The starting design was a 65-residue minibinder that laid its third and fourth helices against a largely helical surface of an AbiTii domain-containing protein from Arhodomonas sp. KWT. All structures and binding outcomes here were computed, not measured.

Target sequence: MACVIAEIRDEAQSGGRVAPLVQRAVLLATVLRTRHTLDWLKTELNGYAHDATLPDYRRGDGGVLIAWRPGDGWIQAPISPAMASRLSHFELRTGVEDLETQIEEQGPRGAARMEFDGDELAALQQEARLDTRLSLALPQTAIPTVLETVRQGLIAWADAMLEAGVEGEGSAFSREERTLAEPVDEDFHNLVETAAEHARAQVAASSSRRRGFFSRLFAG

Starting binder: MEYFEKEIIRFLEDEEVFERLSDNEILTLIFKFLDKGKKKNGLSEDQFEKLAEKFLKIFSERRRR

Structure prediction before any mutation:
């Protein structure tokens, strides 16, 4: 009879889908009353509010502004290098379920694009002197970094909980186990920081063979 | 609320569910039921927590047999 925390860890280590893992972890963190863990899990699952501060693993500077050209498809927007550099910043605010769906629908050769809201789009069109559709092409590492950070965070959390003696009887936890979970919850931000560093390294290593990805994006 | 709660309990009492689905699949479905209740039926955060505790106890008891 395996405990649910160990099953989450094992499935995460085996490459299971991130969103269902987070959903189960939300249930466990809820009944364990671990507030820092629970807040992070819910936010990663549902996404960040427009005005919320994003963790570093959800933002970066490798975005490329692209414009739709009838007959040619998406092309790199004809803007100055200074404008391109300023607009290279991307932010991923949607929840891991949306991100996982997006990467699955795009396939291994697809490119993730970030859409602009109506007001932001209009401002960009005016500034760039373009009246066409605009999007931000994301680096291939952008979405995988978020998903792998959350996966590694779940693994680290599960390992820390099991090491602390929080196993449960199935999915039920004693008062003593809830007390044993408190130090793990208090340290949870450090677990996430370490997981994010680990995830970035893993994603960078697996994507190094894809240096030509952006040139293929513009060829199509 | 009572209708919504009874639906989940009926699901957890079905022996075929426990034979066909892994523990993780059952837990994911419990979450999805509760999340739907919050998004569509006005379940408060406090109600979500109380129901989660209740359903996880039922799930654990069924796994003991």
């Amino acid at each position: 009879m395996a405990c649910v925390i160990a099953e989450i860890r094992d499935e995460a280590q085996s490459g299971g889908r991130v969103a269902p893992l987070v959903q189960r972890a939300v249930l466990l963190a809820t009944v364990l009353r671990t507030r820092h863990t629970l807040d992070w899990l819910k936010t990663e699952l549902n996404g960040y509010a427009h005005d919320a501060t994003l963790p570093d693993y959800r933002r970066g500077d490798g975005g490329v502004l692209i414009a739709w050209r009838p007959g040619d498809g998406w092309i790199q927007a004809p803007i100055s290098p200074a404008m391109a550099s300023r607009l290279s910043h991307f932010e991923l605010r949607t929840g891991v379920e949306d991100l996982e769906t997006q990467i699955e629908e795009q396939g291994p050769r697809g490119a993730a694009r970030m859409e602009f809201d109506g007001d932001e789009l209009a401002a960009l069109q005016q500034e760039a002197r373009l009246d066409t559709r605009l999007s931000l092409a994301l680096p291939q590492t952008a979405i995988p970094t978020v998903l792998e950070t959350v996966r590694q965070g779940l693994i680290a959390w599960a390992d820390a909980m099991l090491e602390a003696g929080v196993e449960g009887e199935g999915s039920a936890f004693s008062r003593e186990e809830r007390t044993l979970a408190e130090p793990v919850d208090e340290d949870f931000h450090n677990l996430v920081e370490t997981a994010a560093e680990h995830a970035r390294a893993q994603v960078a290593a697996s994507s190094s063979r894809r240096r030509g990805f952006f040139s293929r994006l513009f060829a199509g | 609320m009572e209708y919504f709660e009874k639906e989940i309990i009926r699901f957890l009492e079905d022996e075929e569910v426990f034979e066909r689905l892994s523990d993780n699949e059952i837990l994911t479905l419990i979450f999805k039921f509760l999340d739907k209740g919050k998004k569509k039926n006005g379940l408060s955060e406090d109600q979500f927590e109380k129901l989660a505790e209740k359903f996880l106890k039922i799930f654990s008891e069924r796994r003991r047999r």

The binder's L27, I30, F31 and L56 covered a nonpolar patch that included the target's V4, V26, L27, V31 and L45. Around it, binder N24 and T28 hydrogen-bonded to target R24, while binder E45, E49 and E53 formed salt bridges along the target's basic K42, R33 and R178.

Step 1 combined I30F, L34M and R64A. Binder I30 had rested on target L27, which L34 only grazed, and R64 had paired with target E169. The variant looked like a far worse binder than its parent in the prediction. It could not be placed reliably, so crowding by the new ring and loss of the salt bridge were only possible explanations.

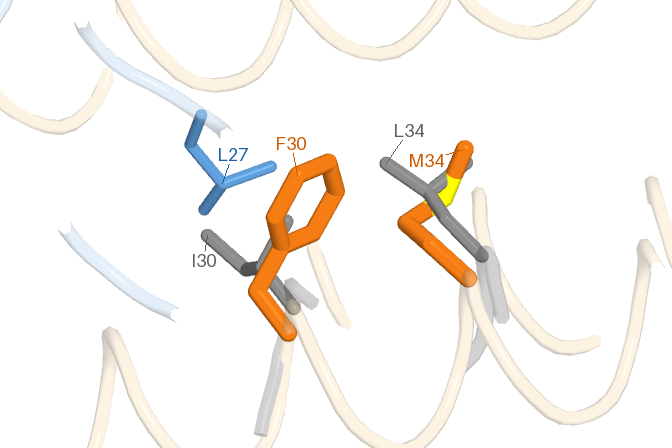
I30F and L34M beside target L27, overlaid on the parent's pose, with old side chains gray, new ones orange and target residues blue. Each close-up shows one of several predicted models, with close polar atoms joined by dashes; the discussion ignores those that don't recur across predictions.

Step 2 introduced D23Q, A52N and R63H. Binder D23 had sat near the like-charged target E7, A52 had brushed target L27, T30 and V31, and R63 had just reached target M1. The variant was predicted to engage the target much less strongly than the parent did. Its position was uncertain; a polar asparagine may have suited the largely nonpolar patch poorly.

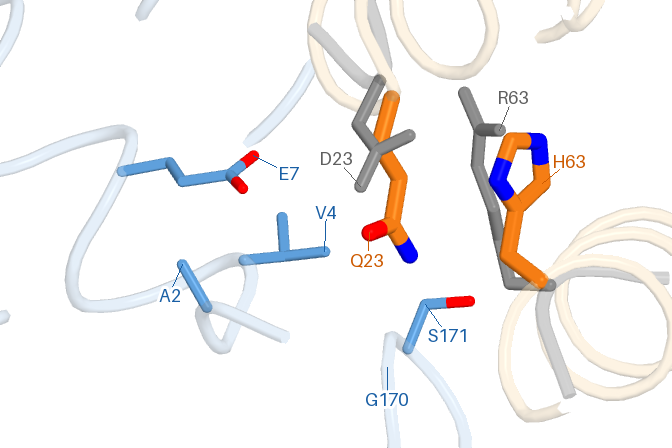
D23Q and R63H overlaid on the parent's pose, with target V4, E7 and S171.

In step 3 the mutations were F31W, A52G and L56V. Binder F31 had lain against target Q23, V26, L27 and L45, and L56 against target L27, V31 and S171, with A52 in light contact nearby. The computed outcome was a steep decline, and no dependable pose emerged. Reshaping two central side chains, or loosening a helix with glycine, could have been responsible.

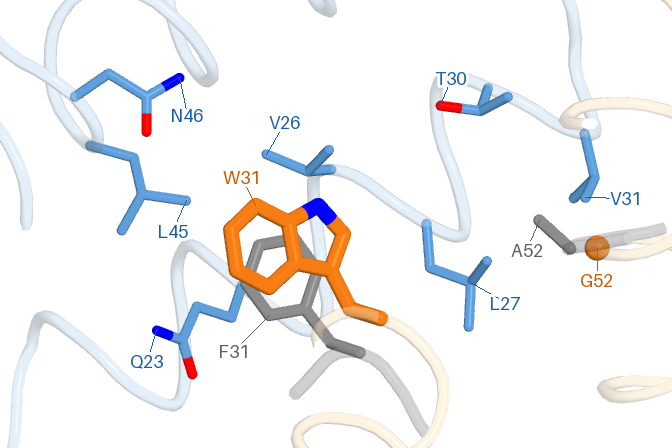
F31W and A52G with target Q23, V26, L27, T30, V31 and L45.

Step 4 brought L27A, A52V and R63W. Binder L27 had leaned on target V4 and R24, whereas A52 and R63 had made only glancing contacts. In summary, the prediction was a large setback. The binding mode was unresolved, though trimming leucine to alanine plausibly removed useful packing.

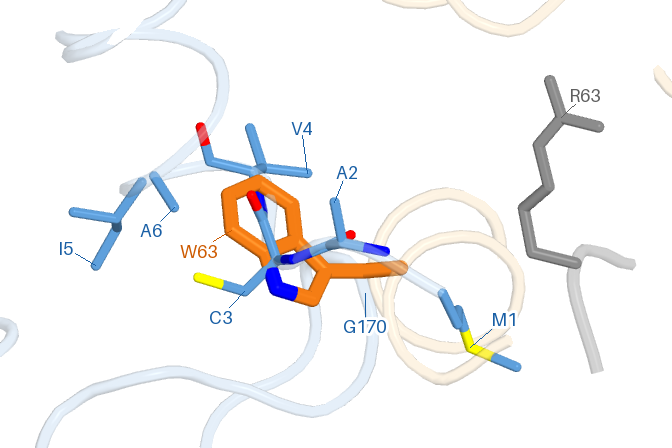
R63W overlaid on the parent's pose, near target M1 through A6 and G170.

Step 5 paired K39R with R63Y, at binder positions that had skimmed target N46 and M1, respectively. As modelled, the variant looked like a worse binder than the parent, still the starting design. R39 found no steady partner and Y63 still only skimmed target M1, so the contacts did little to explain the decline.

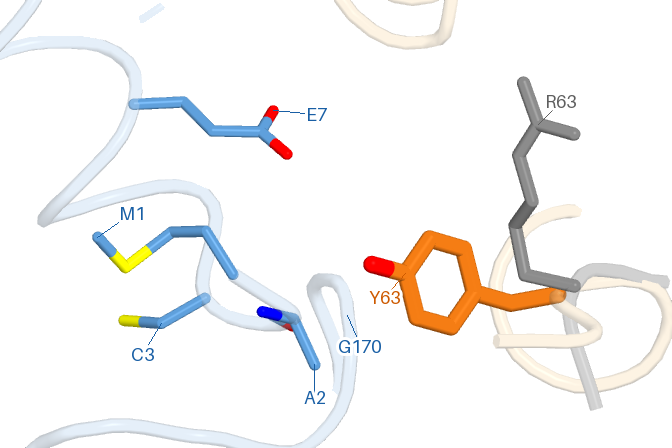
R63Y with target M1, A2, C3, E7 and G170.

Step 6 made L27M and F31Y, altering the binder leucine on target V4 and R24 and the ring on target Q23, V26, L27 and L45. The variant was predicted to engage the target more strongly, and it became the parent. M27 kept the leucine's partners and added target L27 and L28, while Y31 retained the ring's contacts. Binder S60 lost its hydrogen bonds to target S171. Flexible methionine may have filled the patch better, although its effect was not separated from the tyrosine's.

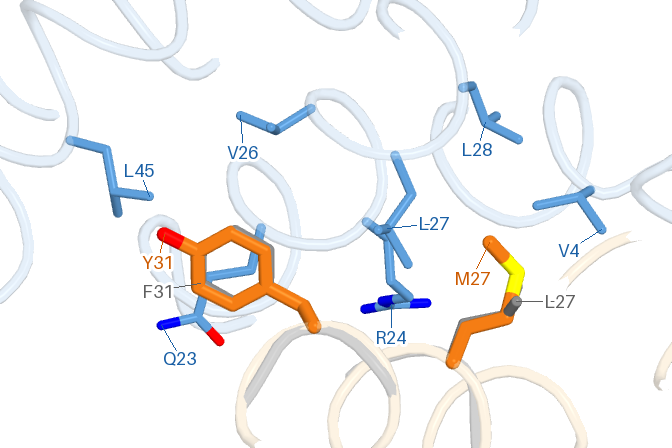
L27M and F31Y with target V4, Q23, R24, V26, L27, L28 and L45.

In step 7 the binder received E15P, E53D and S60A. E15 had lacked a steady contact, E53 had touched target V31 and paired with R33 and R178, and S60 had hydrogen-bonded to the backbone of target E169. The computed outcome was an improvement, and all three were carried forward. D53 kept only the bridge to target R178, while A60 nestled against target S171 and made a backbone hydrogen bond to it. Binder F48 gained target T30 and R63 paired with target E7, though M27 lost target L28. A closer fit to the target's loop may have outweighed the losses.

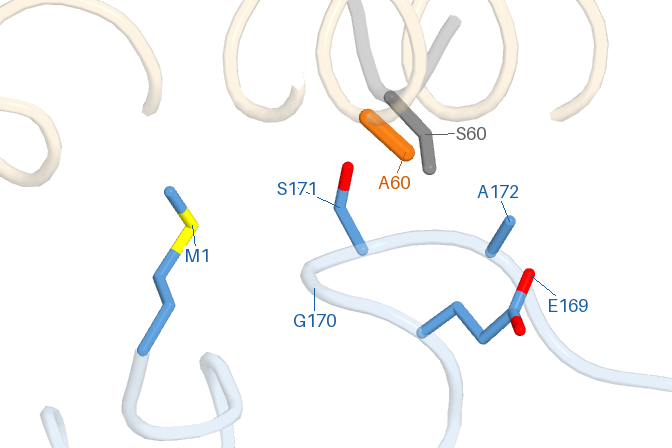
S60A with target M1 and the loop from E169 to A172.

Step 8 combined D23T, N24G and F59L. Binder D23 had faced target E7, N24 had hydrogen-bonded to target E11 and R24, and F59 had by then only grazed target S171. The prediction amounted to an improvement, making this variant the parent. T23 lightly touched target V4 and E7, G24 held target R24 through a backbone hydrogen bond, and L59 remained marginal. Binder M27 regained target L28 and A60 met target A172, while R63 lost its salt bridge. Relief of repulsion with target E7 was a plausible contributor.

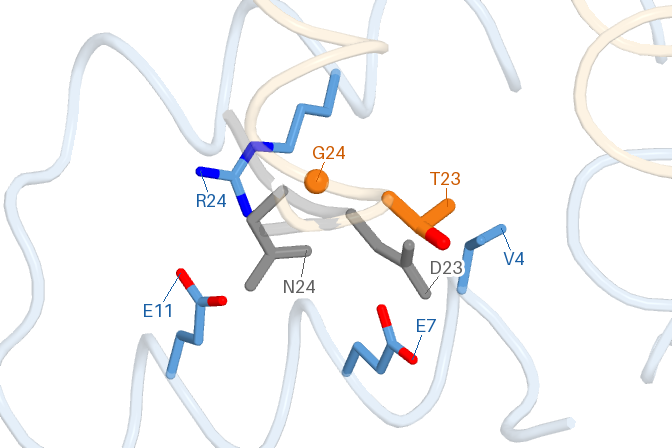
D23T and N24G with target V4, E7, E11 and R24.

Step 9 introduced E19R, T28V and K54L. Of the old binder residues, only T28 had a steady contact, its hydrogen bond to target R24. The variant looked like a far worse binder than the parent in the calculation, and it had no reliable placement. Valine resembles threonine in shape but lacks the hydroxyl, which cast suspicion on the loss of that bond.

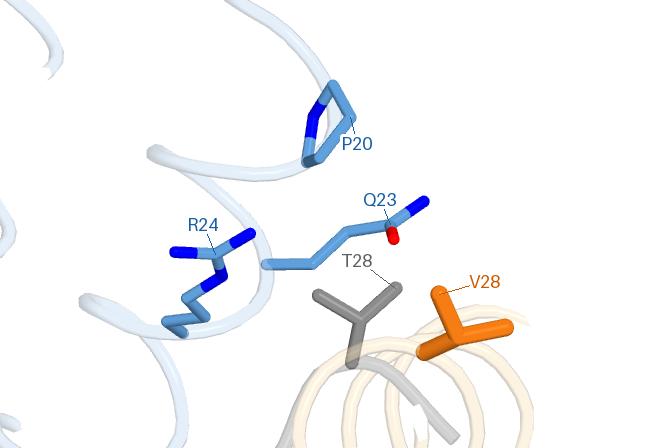
T28V overlaid on the parent's pose, with target P20, Q23 and R24.

Step 10 joined T28V to D35M, again replacing the binder's partner for target R24, along with an aspartate that had no lasting contact. The variant was predicted to engage the target far less strongly than the parent did. Its pose was also uncertain. The shared mutation strengthened the case for the hydroxyl, though T28V was never tested alone.

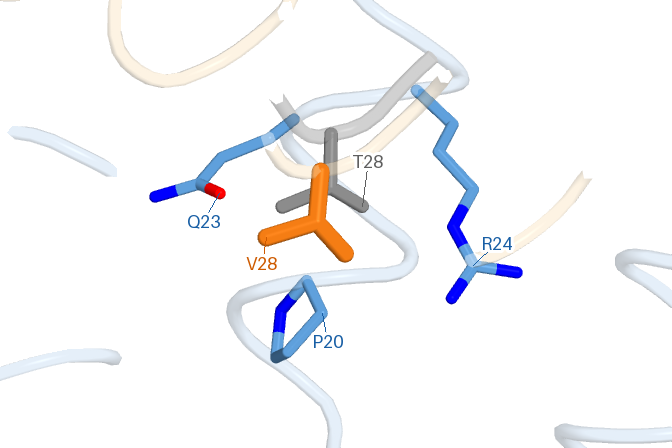
T28V from step 10 on the parent's pose, beside target P20, Q23 and R24.

In step 11 the mutations were G24F, L34N and E45H. Binder G24 had bonded to target R24, L34 had brushed target L27, and E45 had paired with target K42. The outcome for predicted binding was a sharp decline. With no trustworthy pose, the bulky ring, the lost charge and the polar replacement for leucine all remained candidate causes.

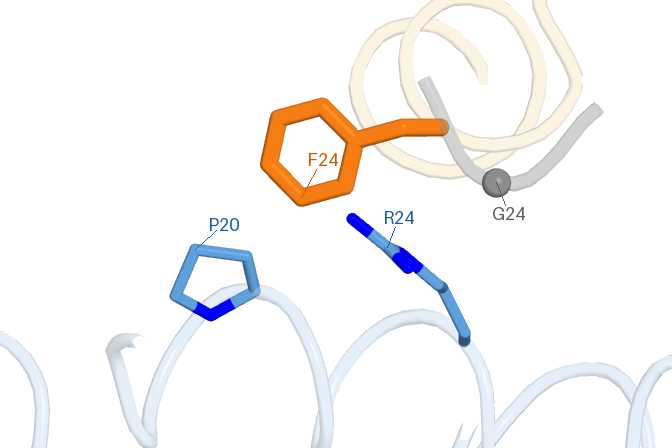
G24F overlaid on the parent's pose, with target P20 and R24.

Step 12 brought L34P, E49M and K57E. Binder E49 had rested on target T30 and paired with R33, while L34 and K57 had grazed target L27 and A172, respectively. The computed result was a major setback, without a well-defined complex. Proline may have disrupted the third helix, and methionine could not have preserved the salt bridge.

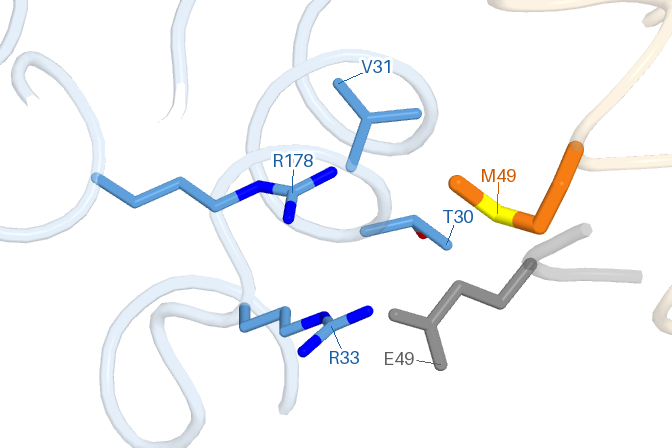
E49M overlaid on the parent's pose, with target T30, V31, R33 and R178.

Step 13 paired E49Q, at the binder position contacting target T30 and R33, with K54L, at one with no steady partner. The variant looked like a worse binder than the parent when modelled. It adopted a different pose, with Q49 hydrogen-bonded to target S171 and touching A172, and L54 still unengaged. Together with step 12, this suggested that a negative charge at position 49 helped to orient the binder.

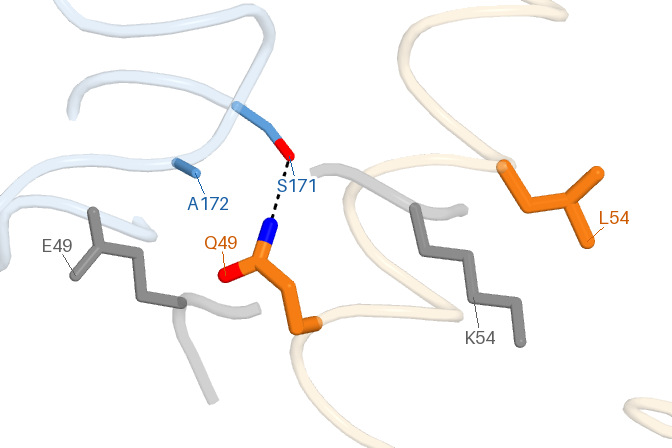
E49Q and K54L with target S171 and A172, the parent overlaid on the variant's pose.

Step 14 made G24M and L56M. Binder G24 had bonded to target R24, and L56 had contacted target L27, V31 and S171. The variant was predicted to engage the target about as strongly as the parent, which was retained. Both methionines preserved the old contacts, and M24 added packing against target V4, E7 and R24. Binder E49 and D53 gained bridges to target R35 and R33, respectively, while F48 lost target L27. The added contacts brought no clear advantage.

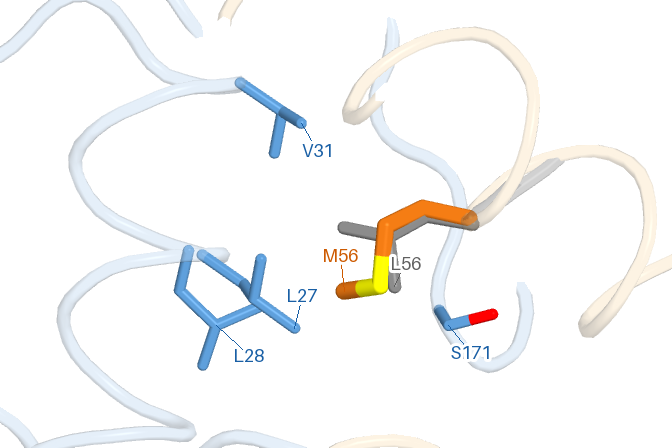
L56M with target L27, L28, V31 and S171.

In step 15 the binder received I30V, E45D and L56A. I30 had lain on target L27, E45 had paired with target K42, and L56 had spanned target L27, V31 and S171. The computed outcome was a large decline. V30 kept its contact, but D45 scarcely reached target K42, and A56 held only target S171. Binder M27 gained contact with that serine as A60 lost its hydrogen bond to it. The shorter side chains probably sacrificed both nonpolar burial and the reach needed for a salt bridge.

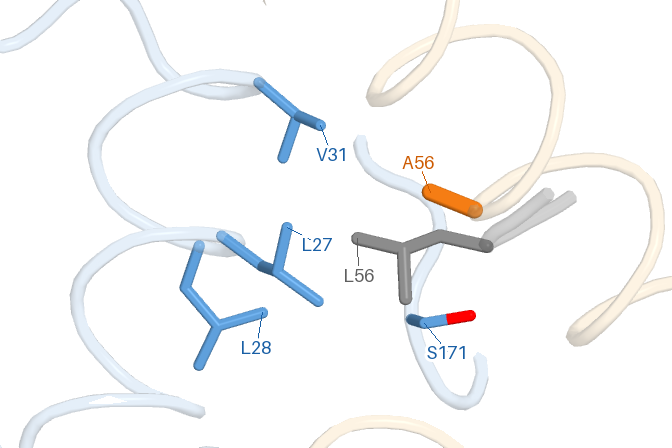
L56A with target L27, L28, V31 and S171.

The best design was that of step 8, carrying E15P, D23T, N24G, L27M, F31Y, E53D, F59L and S60A. Its interface was confidently modelled, and it was predicted to bind far better than the start.

Final binder: MEYFEKEIIRFLEDPEVFERLSTGEIMTLIYKFLDKGKKKNGLSEDQFEKLADKFLKILAERRRR

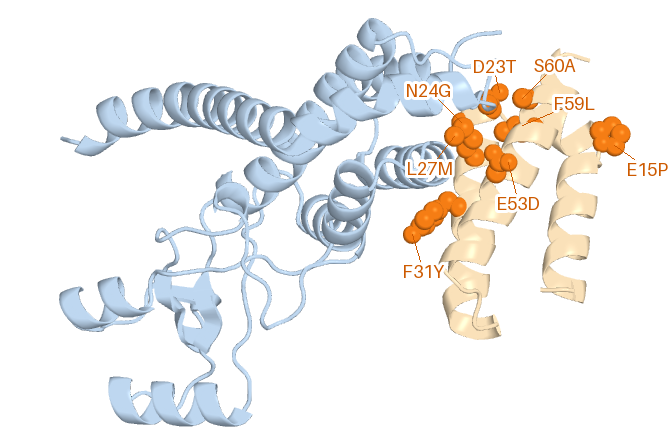
The final complex, with the target pale blue, the binder pale orange and side chains differing from the start as orange spheres.

Because the mutations came in groups, preferences at single positions remained inferences. The predictions favored a nonpolar center around target L27, built from binder M27, I30, an aromatic residue at 31, F48 and leucine or methionine at 56, with a small A60 against the target's S171 loop. Around it they favored a hydroxyl at binder position 28 for target R24, glutamates at 45 and 49 for target K42 and R33, an acid at 53 for target R178, and a neutral residue at 23 near target E7. Binder R64 remained paired with target E169, and position 24 accommodated glycine or methionine. The predictions disfavored variants that shortened the central nonpolar side chains, removed the hydroxyl at 28, shortened or neutralized E45, neutralized E49, or put proline into the third helix.